The target is a BON domain-containing protein from Chloroflexota, and the binder is a 112-residue nanobody. All structures and binding effects described here are computed predictions, and none has been measured.

Target sequence: MQYNREGLYHLITRALKRNTFTAAEDIEVVVLGEDILLLGSVSDADLIPEAVATVEAVAPFLHVYSQLRVRDERDQSVRA

Starting nanobody: EVQLVESGGGLVQAGGSLRLSCVASGITLGNNLLAWYRQPPGNERDWVATINSEGTAYADSVKGRFTVSRDNAKNTLYLQMNSLEPEDTATYYCWDNRYNIWGQGTLVTVSS

Numbering is sequential along each chain and follows no antibody scheme. The site is a strand surface carrying target V30, D35, L37, L39 and Y65, bordered by the L32–G33–E34 loop, helical R5, and loop residues Q67 and R69. In the starting model, the nanobody's CDR2 surrounds target L32, CDR1 meets Y65, and CDR3 meets Y65 and Q67. From the framework, W47 covers target V30 and L39, and E44 forms a salt bridge with target R69. Each step mutates the parent sequence, meaning the best nanobody so far.

## Step 1: T50→S/N52→F

In CDR2, T50 and N52 both rest against target L32, and N52 also hydrogen-bonds to the L32 backbone and to D35. Carrying T50→S/N52→F, the binder is predicted to be greatly impaired relative to the parent sequence. It cannot be placed reliably on the target. A phenyl ring cannot make asparagine's hydrogen bonds, which may contribute, as may the loss of threonine's methyl group.

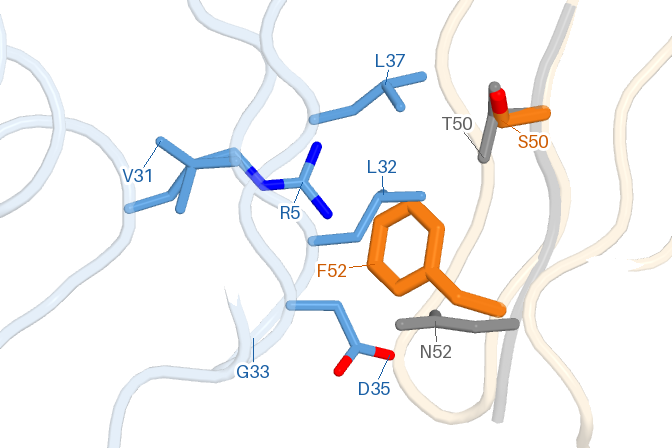
N52→F and T50→S laid onto the parent pose, with old side chains gray, new ones orange, and target residues, including L32, G33 and D35, blue. Only one of the repeated predictions is pictured each time, with dashes for its possible hydrogen bonds; some don't hold up in repeat predictions, and the text doesn't count them.

## Step 2: E54→Q/T56→Q/A57→P

Further along CDR2, E54 lies against target L32 and G33, T56 grazes R5 and L32, and A57 sits on L32. In the prediction, these mutations seem to hurt binding severely. No dependable pose emerges. Proline restricts the backbone and removes an amide hydrogen, so it may distort CDR2, although the glutamines cannot be excluded as causes.

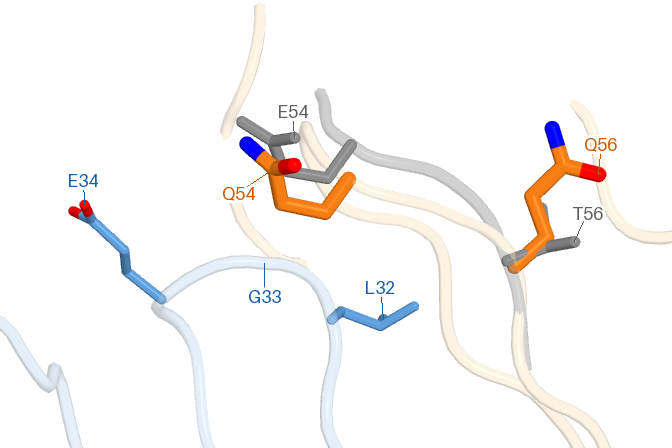
E54→Q and T56→Q overlaid on the parent pose beside target L32, G33 and E34.

## Step 3: L33→N/T50→Y

L33 in CDR1 contacts target Y65, while T50 contacts target L32. Predicted binding with L33→N/T50→Y worsens sharply. The binder's position becomes uncertain. Asparagine is plausibly a poorer partner than leucine for an aromatic ring, and tyrosine may be too large for the space beside target L32.

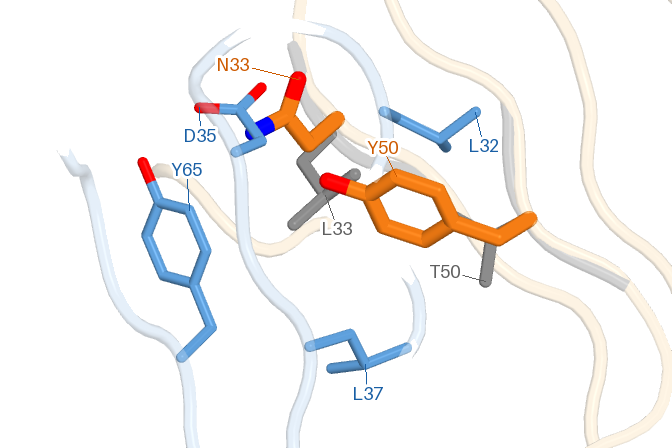
T50→Y and L33→N overlaid on the parent pose near target L32, L37 and Y65.

## Step 4: L33→I/I51→Y/E54→L

This step replaces L33, which meets target Y65, I51, which skims L32, and E54, which meets L32 and G33. Relative to the parent sequence, the mutations make the modelled interaction much weaker. There is no trustworthy pose from which to read a cause. Isoleucine's branching near the backbone or tyrosine's bulk could disturb the loops.

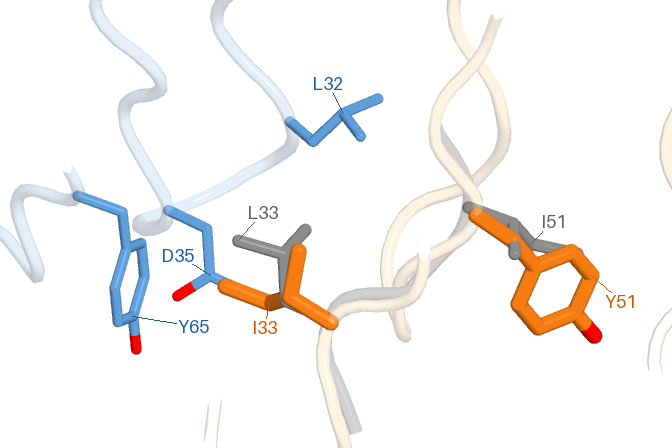
L33→I and I51→Y superimposed on the parent pose with target L32, D35 and Y65.

## Step 5: T50→A/N97→M/R98→Y

T50 touches target L32. In CDR3, N97 touches target Y65, and R98 has no steady partner. The variant is predicted to be a better binder and becomes the parent sequence. M97 reaches target L37 and Q67, while A50 only brushes L32 and Y98 only brushes Y65. Methionine's nonpolar contact with L37 is a possible source of the gain, but the three effects are not separated.

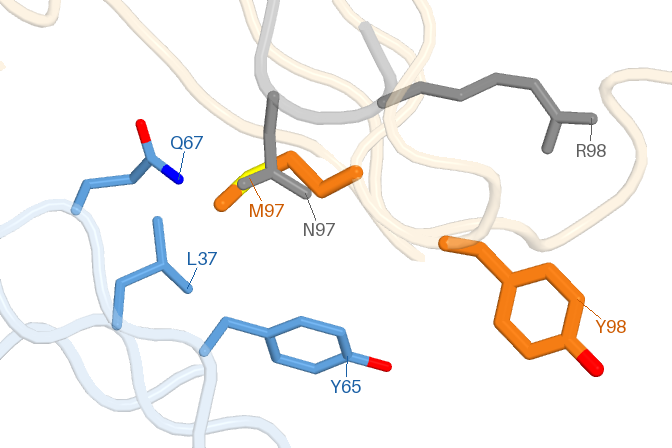
N97→M and R98→Y beside target L37, Y65 and Q67.

## Step 6: L33→Q/G55→K/Y98→P

L33 leans on target Y65, whereas G55 and Y98 make marginal contact with target L32 and Y65, respectively. Mutating all three makes for a far worse binder in the computation. No convincing complex forms in the model. A polar residue at 33 may weaken packing, and proline may bend CDR3 unfavorably.

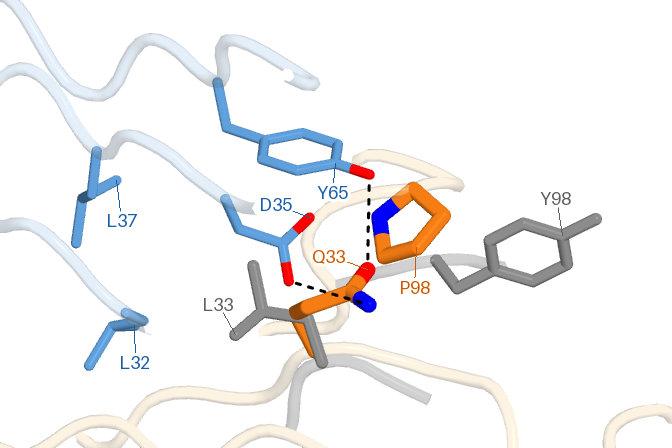
L33→Q and Y98→P with target L32, D35, L37 and Y65.

## Step 7: A50→T/E54→D/M97→F

A50 grazes target L32, E54 meets G33, and M97 covers L37 and Q67. Carrying these mutations, the binder is essentially unchanged in predicted binding, and the parent sequence is retained. T50 and D54 make the same contacts as their predecessors, and F97 adds target Y65. Either the broader aromatic contact brings little or the other mutations offset it.

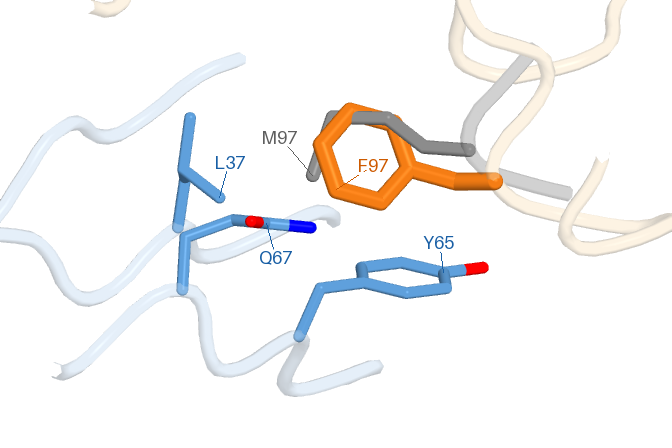
M97→F near target L37, Y65 and Q67.

## Step 8: G55→R/M97→Q

G55 scarcely reaches target L32, and M97 lies on L37 and Q67. G55→R/M97→Q seems to help computed binding and is carried forward. R55 settles against target L32, though near the similarly charged R5, and Q97 shifts to Y65. Binder A50 and W95 gain contact with target L32 and L37, respectively, while E54 loosens from G33. Arginine's aliphatic stem may supply enough packing to outweigh the repulsion, or the benefit may come from Q97.

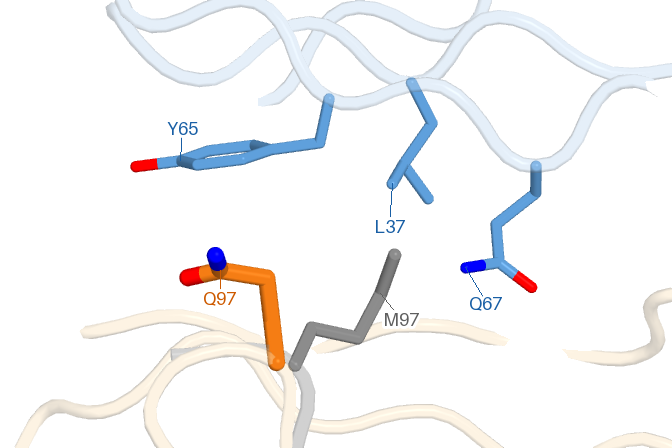
M97→Q alongside target L37, Y65 and Q67.

## Step 9: I51→G/E54→L/A57→Y

I51 and E54 lightly touch target L32 and G33, respectively, and A57 rests on L32. Modelled binding with these mutations worsens greatly. The nanobody adopts a different pose, with Y57 on target V30, L37 and L39 and no steady contact from G51 or L54. Tyrosine probably does not fit where alanine sat, and glycine may loosen the base of CDR2.

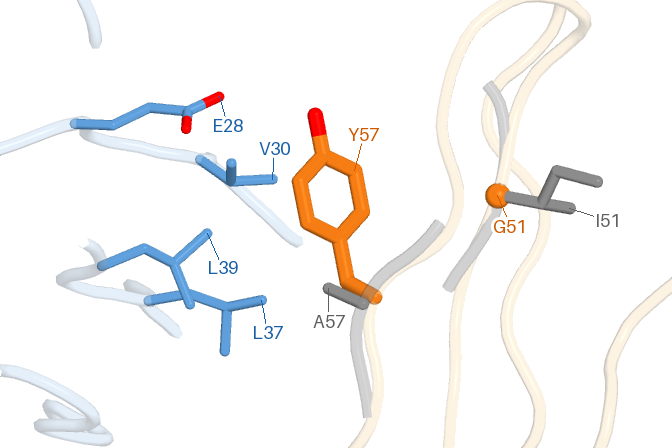
A57→Y and I51→G, with the old binder laid onto the new pose, near target V30, L37 and L39.

## Step 10: T56→Q/Q97→N

The backbone of T56 hydrogen-bonds to target R5, and Q97 contacts target Y65. Relative to the parent sequence, T56→Q/Q97→N makes the predicted interaction weaker. Q56 loses the bond and only skims L32, while N97 keeps Y65. Binder L33 also loses target L37, and framework Y37 loses its hydrogen bond and packing with target Q67. The cost may therefore be spread across the interface.

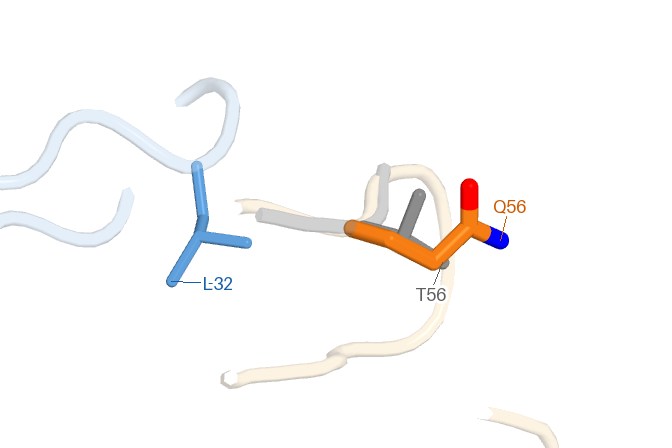
T56→Q next to target L32.

## Step 11: L33→Y/A57→S

In the parent sequence, L33 spans target L37 and Y65, and A57 touches L32. The L33→Y/A57→S variant is expected to be a far worse binder. Its placement is unresolved. Tyrosine may crowd the strand surface, while serine would bring a hydroxyl to a nonpolar contact.

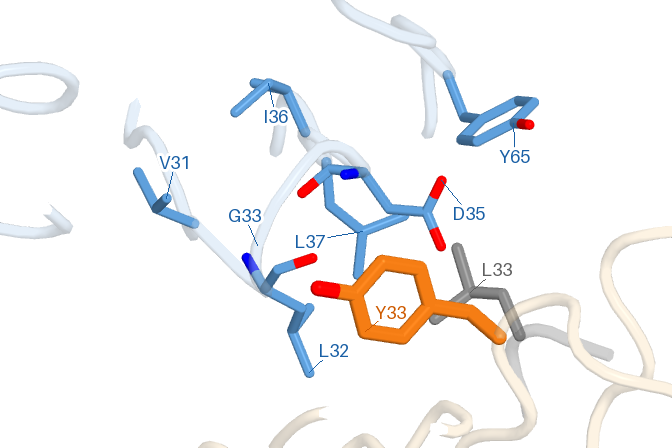
L33→Y laid onto the parent pose among target L32, D35, L37 and Y65.

## Step 12: A50→T/R55→G/Q97→N

These mutations restore three starting residues. A50 and R55 contact target L32, with R55 close to R5, and Q97 contacts Y65. The reversion makes for a worse predicted binder. T50 and N97 keep those partners, but G55 only grazes R5 and L32. Despite new contacts from binder Y37, N52 and E54, the same links to target L37 and Q67 disappear as in step 10. Both steps include Q97→N, which suggests, without proving, that the shorter amide is responsible.

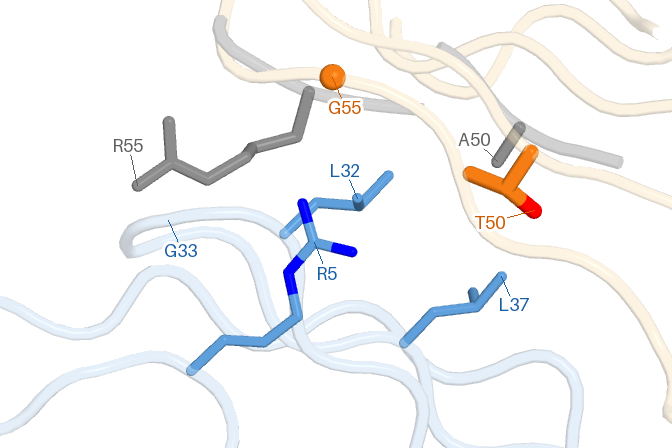
R55→G and A50→T with target R5, L32, G33 and L37.

## Step 13: N52→D/R55→S

N52 hydrogen-bonds to target D35 and the L32 backbone, while R55 lies on L32 near R5. Carrying N52→D/R55→S, the binder is improved in predicted binding and becomes the parent sequence. D52 contacts target L32 and D35 and hydrogen-bonds to the backbone of G33, E34 and D35. S55 bonds to target R5 and the G33 backbone, and binder S53 gains a bond to E34.

A carboxylate suits a loop that presents several backbone amides, which may outweigh the nearby negative charge of D35. Serine also removes a positive charge from beside R5, so both mutations could contribute.

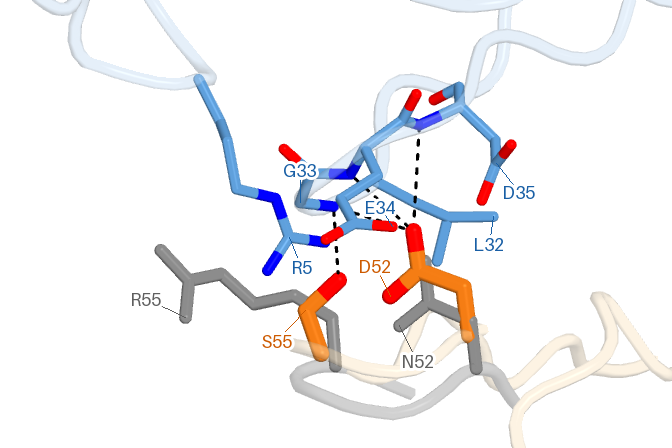
N52→D and R55→S beside target R5, L32, G33, E34 and D35.

## Step 14: L33→G/D52→N/T56→L

L33 now touches target D35, L37 and Y65, D52 bonds to the target loop, and the T56 backbone bonds to R5. In the model, these mutations seem to hurt binding badly. No reliable pose remains. Glycine removes the leucine side chain entirely, and asparagine probably cannot sustain aspartate's hydrogen-bond network.

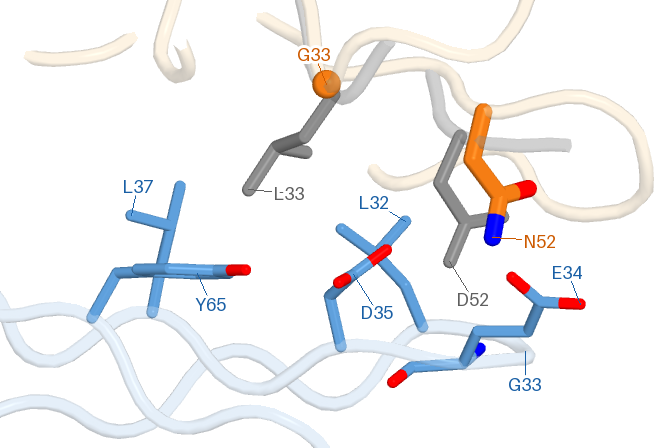
D52→N and L33→G overlaid on the parent pose near the target's L32–D35 segment, L37 and Y65.

## Step 15: S53→Y/A57→P

S53 hydrogen-bonds to target E34, and A57 sits against target L32. Computed binding with S53→Y/A57→P worsens markedly. As in step 2, which also contains A57→P, the binder has no well-defined position. Proline is thus a reasonable suspect, although tyrosine may also disrupt the bond to E34.

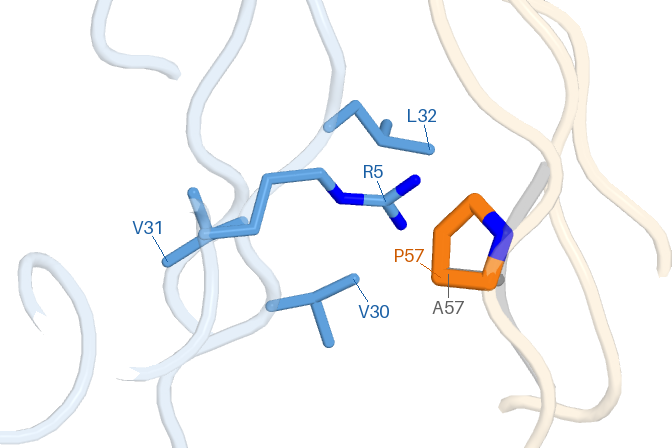
A57→P superimposed on the parent pose with target R5, V30, V31 and L32.

## Step 16: E54→D/W95→F/Q97→H

E54 touches target G33 and the similarly charged E34, W95 covers L37 and Q67, and Q97 meets Y65. Relative to the parent sequence, these mutations make the predicted interaction stronger, and they are kept. D54 has no steady contact, F95 retains Q67, and H97 spans L37 and Y65. Binder L33 gains target L32, while Y37 loses its hydrogen bond to Q67.

Withdrawing an acid from E34 may ease repulsion, and the two rings may share the strand surface more comfortably. E54→D also appears in the neutral step 7, so any benefit from it may depend on context.

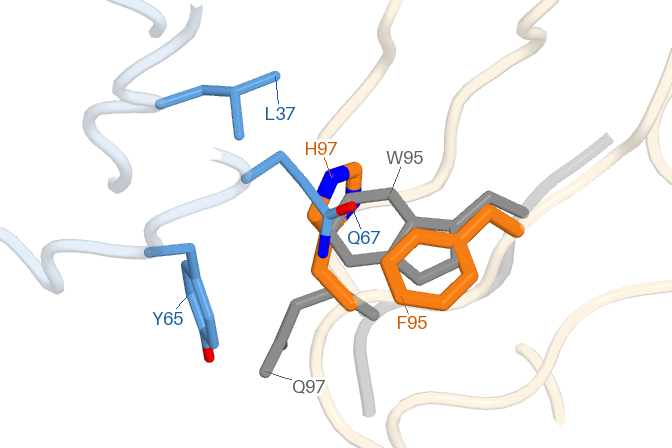
Q97→H and W95→F near target L37, Y65 and Q67.

## Step 17: D52→N/D54→E/F95→W

D52 bonds to the backbone of target G33, E34 and D35, D54 has no steady partner, and F95 contacts Q67. The variant is predicted to be a much worse binder than the parent sequence. N52 returns to bonding with D35 and the L32 backbone, E54 grazes G33, and W95 keeps Q67. Binder L33 loses target D35, and H97 loses L37. Since E54 and W95 are both present in the improved design of step 13, losing the D52 network is the likeliest explanation.

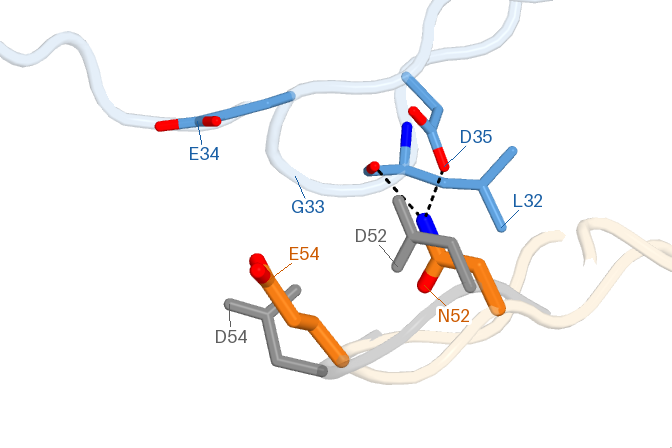
D52→N and D54→E with target L32, G33, E34 and D35.

## The resulting design

The best design is that of step 16, which is predicted to bind far better than the start and has a confidently modelled interface. It carries T50→A/N52→D/E54→D/G55→S/W95→F/N97→H/R98→Y.

Final nanobody: EVQLVESGGGLVQAGGSLRLSCVASGITLGNNLLAWYRQPPGNERDWVAAIDSDSTAYADSVKGRFTVSRDNAKNTLYLQMNSLEPEDTATYYCFDHYYNIWGQGTLVTVSS

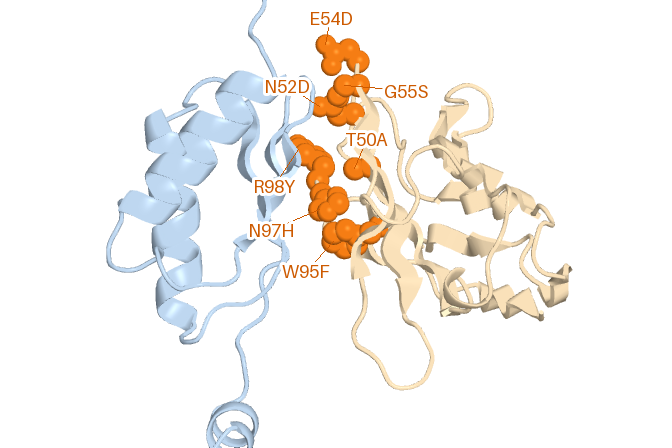
The whole final complex, with the target pale blue, the binder pale orange, and side chains that differ from the start as orange spheres.

The predictions favor a compact CDR2 around the target's L32–D35 segment: aspartate at 52 to accept backbone hydrogen bonds, serine at 55, alanines at 50 and 57 against L32, and the T56 backbone bonded to R5. Over the target's L37, Y65 and Q67, they favor leucine at 33, an aromatic residue at 95, and histidine or glutamine in preference to asparagine at 97. Framework Y37 and W47 cover the nonpolar strand surface, and E44 pairs with target R69.

The predictions disfavor replacing binder L33, I51, T56 or A57, placing large aromatics at 50, 52 or 53, and returning D52 to asparagine. Because every step combines mutations, these preferences are inferred from combinations and are best supported where a pattern recurs, as with L33, D52 and A57.